Q: The target is threonylcarbamoyl-AMP synthase from Oceanospirillales, or possibly one domain of it: MTWLNPEQVRAAFWQGGLLAYPTEAVWGLGCNPWDQVAVGRLLTLKQRPLHKGLILVAGQWAVLAPWLEHLSAPQHAQLTATWPGPVTWLIPRPPGMPDWITGGQSTVAMRLSAHPTIATLTSILGMPLVSTSANRSGRRAGRHEWQVRYWLGDDVDCYISGPTGGAAQPSTIRDLVTGTRLR

The starting binder is a nanobody: QVQLQESGGGLVQAGGSLRLSCAASGSTSGIYRMGWYRQAPGKEREFVATIYWRGRTKYADSVKGRFTISRDNAKNTVYLQMNSLKPEDTAVYYCAVLNVSDLDYDELDYYWGQGTQVTVSS

Predicted structure:
């Protein structure tokens, strides 16, 4: 089981902090998606332009469900066929989704992850996480906690210890509008 | 990296036409979709039209039947043919791209142009 302190996780998240945690293949870096300042900190740390778009990750359907209500029944069927799992979907932008999440474009990327650390985090928080790889620009993604701590140090407010899911490759990305697998 | 340059904006009378172009340069082999958004003064940026690499298109309801998006793969250029222009079409038009080459873990690769002004006078 992944070690974590729920109060430390809540404090970091709601105070605009950055969290680092294992995911399916690599360590992730995330924050409160609705806190523009926190997202700005994350992008600055990553040296990632604001307009590139971000991925929302959760471990429970209920956490993502409010953002999926605009989808058709066939689209829901495609999601349920692959989730929870290592599939990130490009989903038509729901009303109220901020530009700093969508990159200003017409879709938003979401994943319902089966990774137990993500499931535990989003169960504690009741919210999805913005999530990206835990690395600085131009560096390889971190696969071990010691790498992430070495690279990011005190710029991360909460580290959640545990193993990655052991996947050799990143999640697949699929477009819900076209059905096309992008990778 | 992908660089985008819009052109073709300008002043036109209501009922007129304009053709916008967006040329992509740099690492363009992974471009999955290209499209157009617009932003009028004091309003939020809104979707106009998109074209996917296999040719599928999507349009905002407000421009269907008047605007046509097309792509010239040899030139890595997308076009927006705007016909029957109305004063409410006045906006800065932005080219937008989703590139799928060299994606890092849990990342997307969106690009935006600088914008080109379209002004429709009555």
């Amino acid at each position: 089981m992944t070690w974590l302190n729920p109060e430390q996780v809540r404090a970091a998240f709601w105070q605009g902090g950055l969290l680092a945690y294992p995911t399916e293949a690599v360590w992730g870096l995330g924050c409160n998606p609705w806190d523009q300042v926190a997202v700005g900190r994350l992008l600055t740390l990553k040296q990632r332009p604001l307009h590139k778009g971000l991925i929302l990750v959760a471990g429970q359907w209920a956490v993502l469900a409010p953002w999926l209500e605009h989808l058709s029944a066939p689209q829901h069927a495609q999601l349920t066929a692959t989730w929870p799992g290592p599939v990130t979907w490009l989903i038509p932008r729901p009303p109220g989704m901020p530009d700093w999440i969508t990159g200003g474009q017409s879709t938003v990327a979401m994943r319902l992850s089966a990774h137990p650390t993500i499931a535990t985090l989003t169960s504690i928080l009741g919210m999805p996480l913005v999530s990206t790889s835990a690395n600085r620009s131009g560096r390889r993604a971190g696969r071990h906690e010691w790498q992430v701590r070495y690279w990011l140090g005190d710029d991360v407010d909460c580290y959640i210890s545990g193993p990655t899911g052991g996947a050799a490759q990143p999640s697949t990305i699929r477009d819900l509008v076209t059905g096309t697998r992008l990778r | 990296q992908v660089q985008l340059q819009e052109s073709g904006g300008g002043l036109v009378q209501a009922g007129g036409s304009l053709r916008l172009s967006c040329a992509a340069s740099g690492s363009t082999s992974g471009i999955y979709r290209m499209g157009w958004y617009r932003q009028a003064p004091g309003k939020e940026r809104e979707f106009v039209a998109t074209i996917y690499w296999r040719g599928r298109t999507k349009y905002a309801d407000s421009v269907k039947g008047r605007f046509t998006i097309s792509r010239d793969n040899a030139k890595n250029t997308v076009y927006l043919q705007m016909n029957s222009l109305k004063p409410e079409d006045t906006a800065v038009y932005y080219c937008a791209v989703l590139n799928v080459s060299d994606l890092d873990y849990d990342e997307l690769d969106y690009y935006w142009g600088q914008g080109t002004q379209v002004t429709v006078s009555s």

Where do they meet?

A: All structures and outcomes here are computed, not measured. With each chain numbered sequentially, the binder's CDR3 runs past the target's basic Lys46, Arg48, Lys52 and Arg111. CDR1 and framework residues meet the target's Gln105 to Thr107, while CDR1 and CDR2 reach the stretch from Asp175 to Leu182.

Q: How does Y32K/Y105N look for binding?

A: Unremarkable: predicted binding is about unchanged, so the start remains the working design. In CDR1, Lys32 keeps contact with the target's Leu182 but loses Tyr32's hydrogen bonds to Asp175 and Thr178. In CDR3, Asn105 gives up Tyr105's contacts around Val26 and its bond to Arg143. A new bond from the binder's Tyr52 to Asp175 may partly compensate.

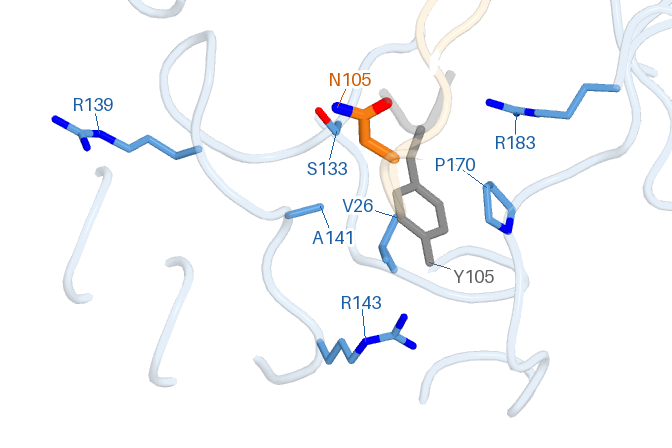
Y105N near Val26, Arg143 and Pro170, with the old side chain gray, the new one orange and target residues blue. Here and below, any dashes link polar atoms that lie close in one sampled model; the text counts only contacts that most of the models share.

Q: Does Y52N, in CDR2, hurt binding?

A: Yes, severely, by prediction. Tyr52 rests against the target's Thr178, and with asparagine no reliable complex emerges. The small amide probably cannot replace the ring's broad surface.

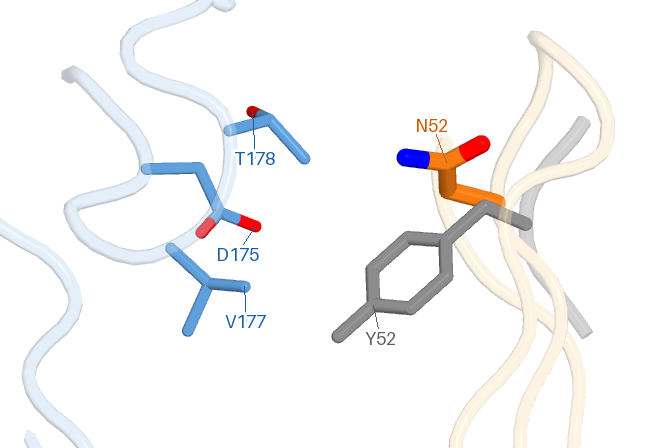
Y52N beside the target's Asp175, Val177 and Thr178.

Q: Can A96Q/V97E, at the base of CDR3, out-bind the working design?

A: No, it is predicted to fall far short, with no dependable placement. Ala96 grazes the target's Gln105, and Val97 bonds to it through the backbone. Longer polar side chains may disturb the loop's footing.

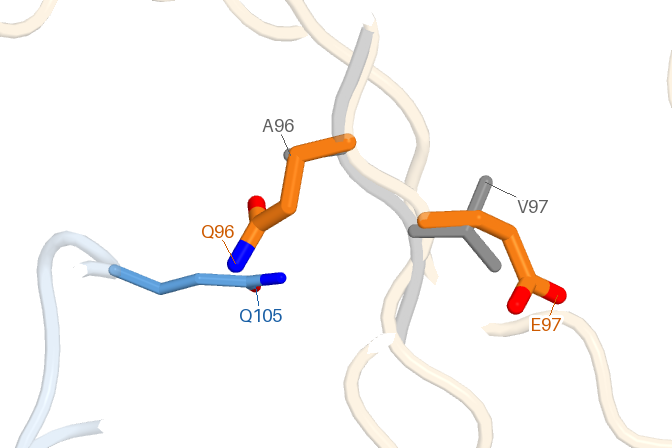
A96Q/V97E overlaid on the earlier design's pose, near the target's Gln105.

Q: In the model, does L108G/D109N tighten or loosen the complex?

A: It loosens it greatly, leaving the pose uncertain. In CDR3, Leu108 lies against the target's Leu90 and Ala109, and Asp109 forms a salt bridge with Lys52. A hydrophobic anchor and a charge vanish together, and either could matter.

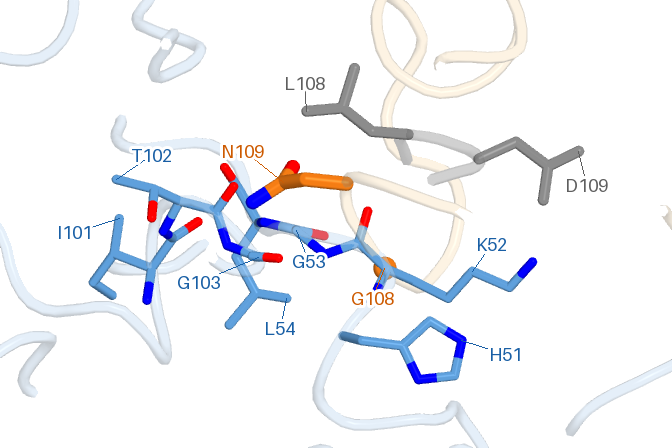
L108G/D109N overlaid on the earlier design's pose, near the target's Lys52, Gly53 and Leu54.

Q: What is the outlook for R56I/V100T?

A: Promising: predicted binding improves, and this becomes the working design. In CDR2, Ile56 keeps Arg56's contact with the target's Thr178 but loses those with Val177. In CDR3, Thr100 meets Leu182 as valine did, and the binder's Leu103 gains contact with Arg183. These shifts don't clearly explain the gain or show which substitution supplies it.

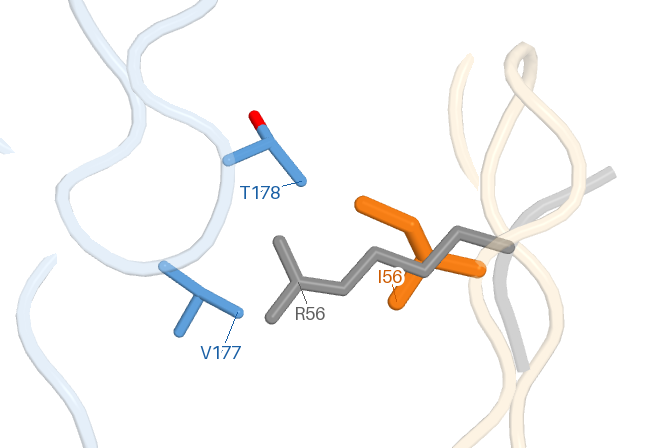
R56I beside the target's Val177 and Thr178.

Q: Is binding harmed by L98I/D109V, both in CDR3?

A: Yes, the predicted loss is large, and no trustworthy pose remains. Leu98 only brushes the target's Leu90 and Leu182, whereas Asp109 pairs with Lys52. Losing that charge is a plausible cause, though isoleucine's different branching could contribute.

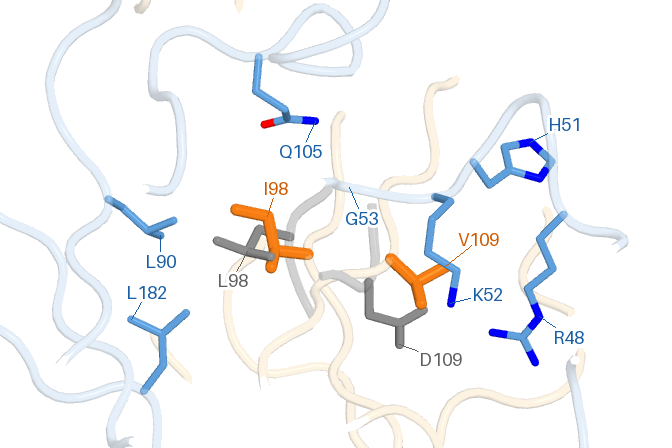
L98I/D109V near the target's Lys52, Leu90 and Leu182.

Q: Can D106P beat the working design?

A: No, it is expected to bind far more weakly. This CDR3 aspartate forms a salt bridge with the target's Arg111, whereas proline sits against Pro170 and Ile173. Neighbouring binder residues also lose hydrogen bonds to Arg143 and Arg183, suggesting that proline distorts the loop besides removing a charge.

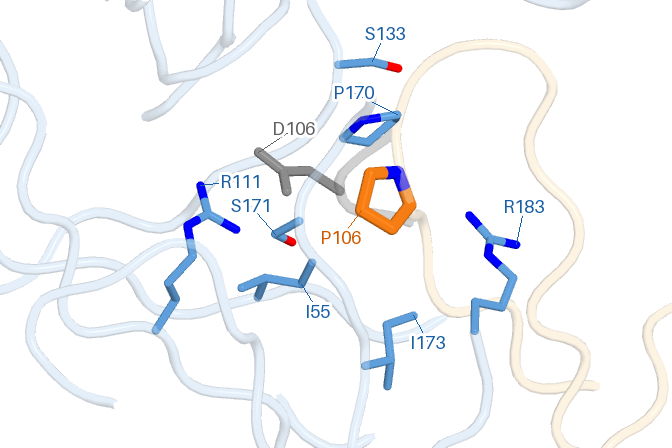
D106P among the target's Arg111, Pro170 and Ile173.

Q: Does L103V/Y105F, also in CDR3, make the modelled complex tighter or looser?

A: Looser. Val103 still touches the target's Arg183 but loses Leu103's backbone bond to it. Phe105 stays against Ala25, Val26 and Pro170, but has no hydroxyl for Arg143. Either loss may count, although the earlier Asn105 variant tied without the Arg143 bond.

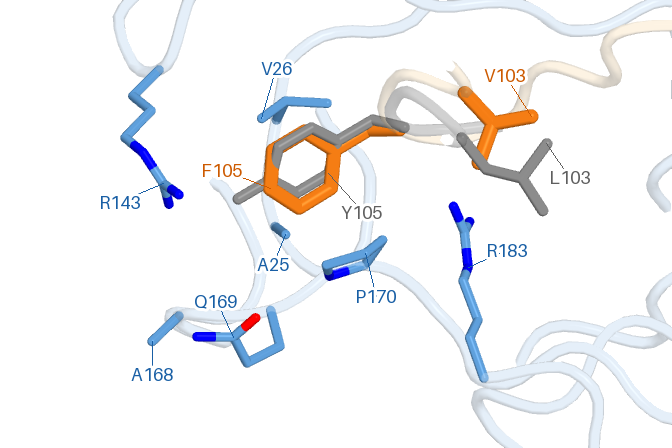
L103V/Y105F near the target's Val26, Arg143, Pro170 and Arg183.

Q: How does Y110W look?

A: Very poor: predicted binding deteriorates sharply, and the binder finds no convincing position. Tyr110 in CDR3 fits against the target's Lys52, Gly53 and Gln105 and hydrogen-bonds to Thr107. Tryptophan is probably too bulky for that space.

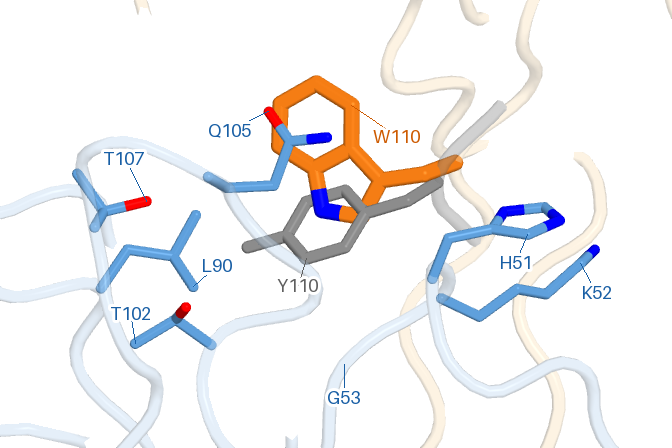
Y110W among the target's Lys52, Gly53, Gln105 and Thr107.

Q: Does K58Y/T100V hurt?

A: Yes, it is predicted to hurt badly. Next to CDR2's other contact residues, Tyr58 presses against the target's Val177, which lysine only skimmed. Val100 meets Leu182 as threonine did. The contacts don't explain the drop, and the two effects cannot be separated.

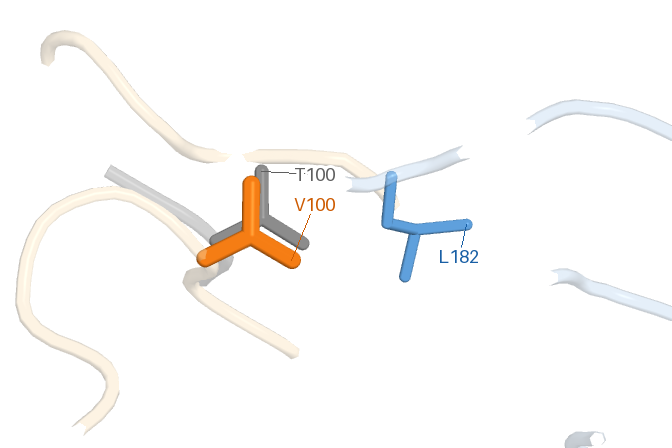
T100V beside the target's Leu182.

Q: Can W53N, in CDR2, outdo the working design?

A: Yes, it is predicted to bind better, and it is carried forward. Neither tryptophan nor asparagine makes steady contact with the target. The binder's Tyr111 regains a hydrogen bond to Lys52, so the benefit may be indirect, perhaps through loop shape.

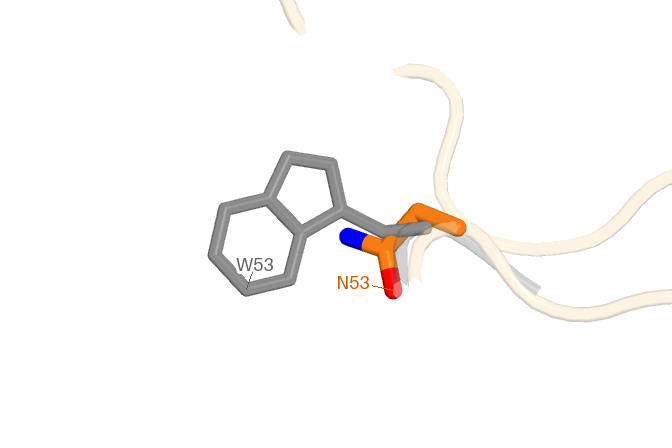
W53N, with no target residue close enough to draw.

Q: Does Y110K tighten or loosen the computed complex?

A: It loosens it. Lysine still reaches the target's Lys52 and Gln105 and bonds to Thr102 and Thr107, but loses tyrosine's Gly53 contact and backbone bond to Lys52. A flexible, positive side chain probably fills this spot less well than a ring.

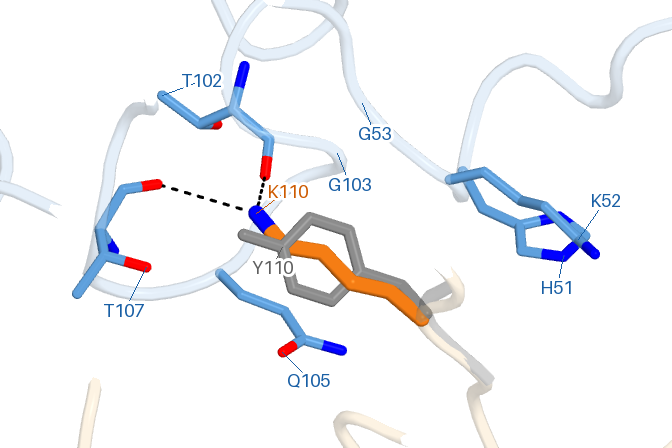
Y110K near the target's Lys52, Thr102, Gln105 and Thr107.

Q: What are the prospects for T100D?

A: Poor, with a large predicted loss of binding. Thr100 leans on the target's Leu182, which aspartate scarcely reaches, and the binder's Asp104 and Tyr110 lose hydrogen bonds. Threonine and valine both make that contact, suggesting that a charge suits this hydrophobic neighbour badly.

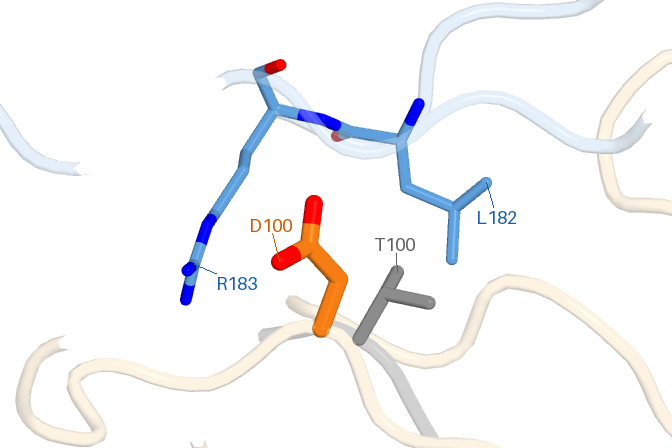
T100D beside the target's Leu182 and Arg183.

Q: Does Y52L/E107W impair binding?

A: Yes, predicted binding weakens. Leu52 largely loses tyrosine's contact with the target's Val177 and Thr178. In CDR3, Trp107 lies against Lys46 and Arg48, but forfeits glutamate's salt bridges to both and its bonds to Thr132 and Ser133. Either substitution could be responsible.

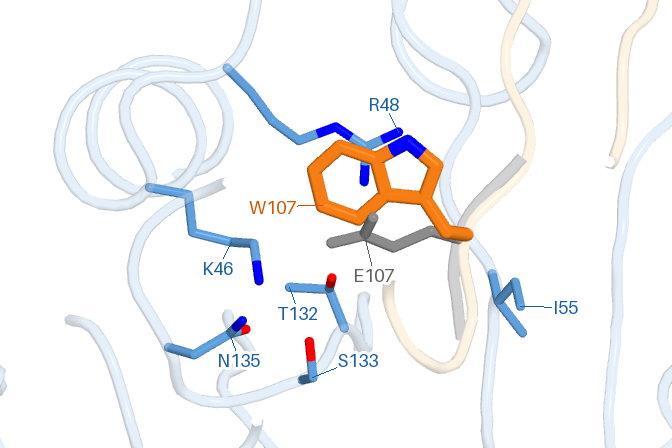
E107W near the target's Lys46, Arg48, Thr132 and Ser133.

Q: Can R33E/D106N out-bind the working design?

A: No, it falls far behind in the prediction, without a credible pose. Arg33 in CDR1 hydrogen-bonds to the target's Gln105 and Thr107, and Asp106 pairs with Arg111. Reversing one charge and neutralizing the other probably undermines both attachments.

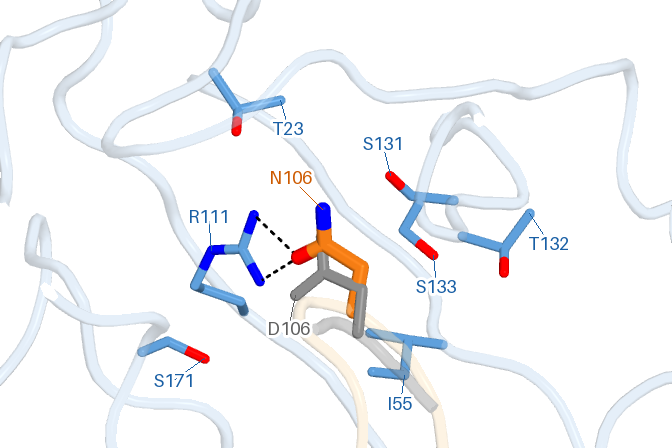
D106N near the target's Arg111, Thr132 and Ser133.

Q: In the model, is the complex tighter or looser with D109E/Y110F?

A: Much looser. Glu109 keeps the salt bridge to the target's Lys52 and adds one to Arg48. Phe110 retains the ring contacts but loses the hydrogen bonds to Thr107 and Lys52. The missing hydroxyl or the longer acid may be at fault; an extra salt bridge is no guarantee of improvement.

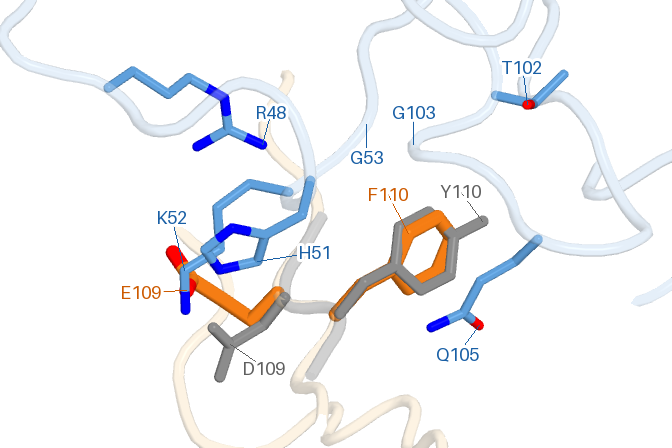
D109E/Y110F near the target's Arg48, Lys52 and Gln105.

Q: How does R33Q look for binding?

A: Poor: predicted binding drops steeply. Glutamine makes no lasting target contact, so Arg33's bonds to Gln105 and Thr107 disappear. New hydrogen bonds from the binder's Tyr37 and Asp106 don't compensate. Arginine's reach and multiple donors seem important.

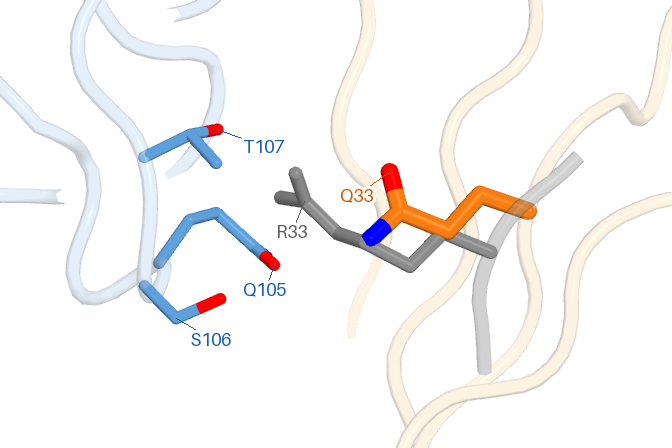
R33Q near the target's Gln105, Ser106 and Thr107.

Q: Which design comes out best?

A: The one carrying W53N/R56I/V100T. It is predicted to bind far better than the start, with moderate confidence in the interface: QVQLQESGGGLVQAGGSLRLSCAASGSTSGIYRMGWYRQAPGKEREFVATIYNRGITKYADSVKGRFTISRDNAKNTVYLQMNSLKPEDTAVYYCAVLNTSDLDYDELDYYWGQGTQVTVSS

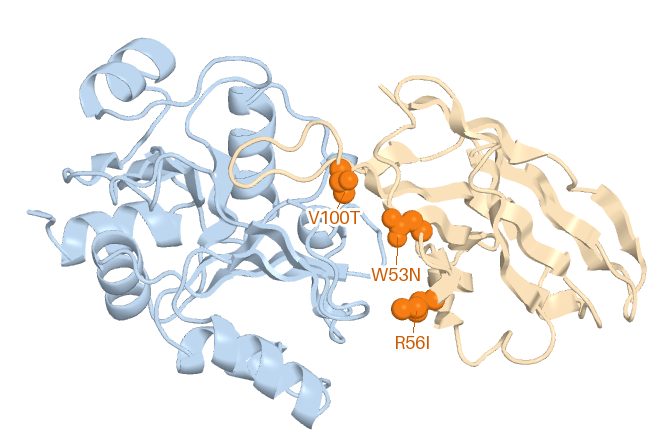
The final complex, with the target pale blue, the binder pale orange and the changed side chains as orange spheres.

Q: What does this target want from a binder?

A: The predictions favor an acidic CDR3 facing the target's basic residues: Asp106 for Arg111, Glu107 for Lys46 and Arg48, and Asp109 for Lys52, with hydrophobic Leu108 against Leu90 and Ala109. Much of that evidence comes from paired substitutions. Single substitutions support Arg33 for bonding to Gln105 and Thr107, Tyr52 against Thr178, and Tyr110 beside Lys52 and Gly53.

They also favor Asn53 over tryptophan, and Ile56 together with a small, uncharged Thr100. Tyr32 and Tyr105 appear more negotiable. They disfavor proline at 106, an acid at 100, long polar side chains at 96 and 97 together, shortening Arg33 or Tyr52, and tryptophan or lysine at 110.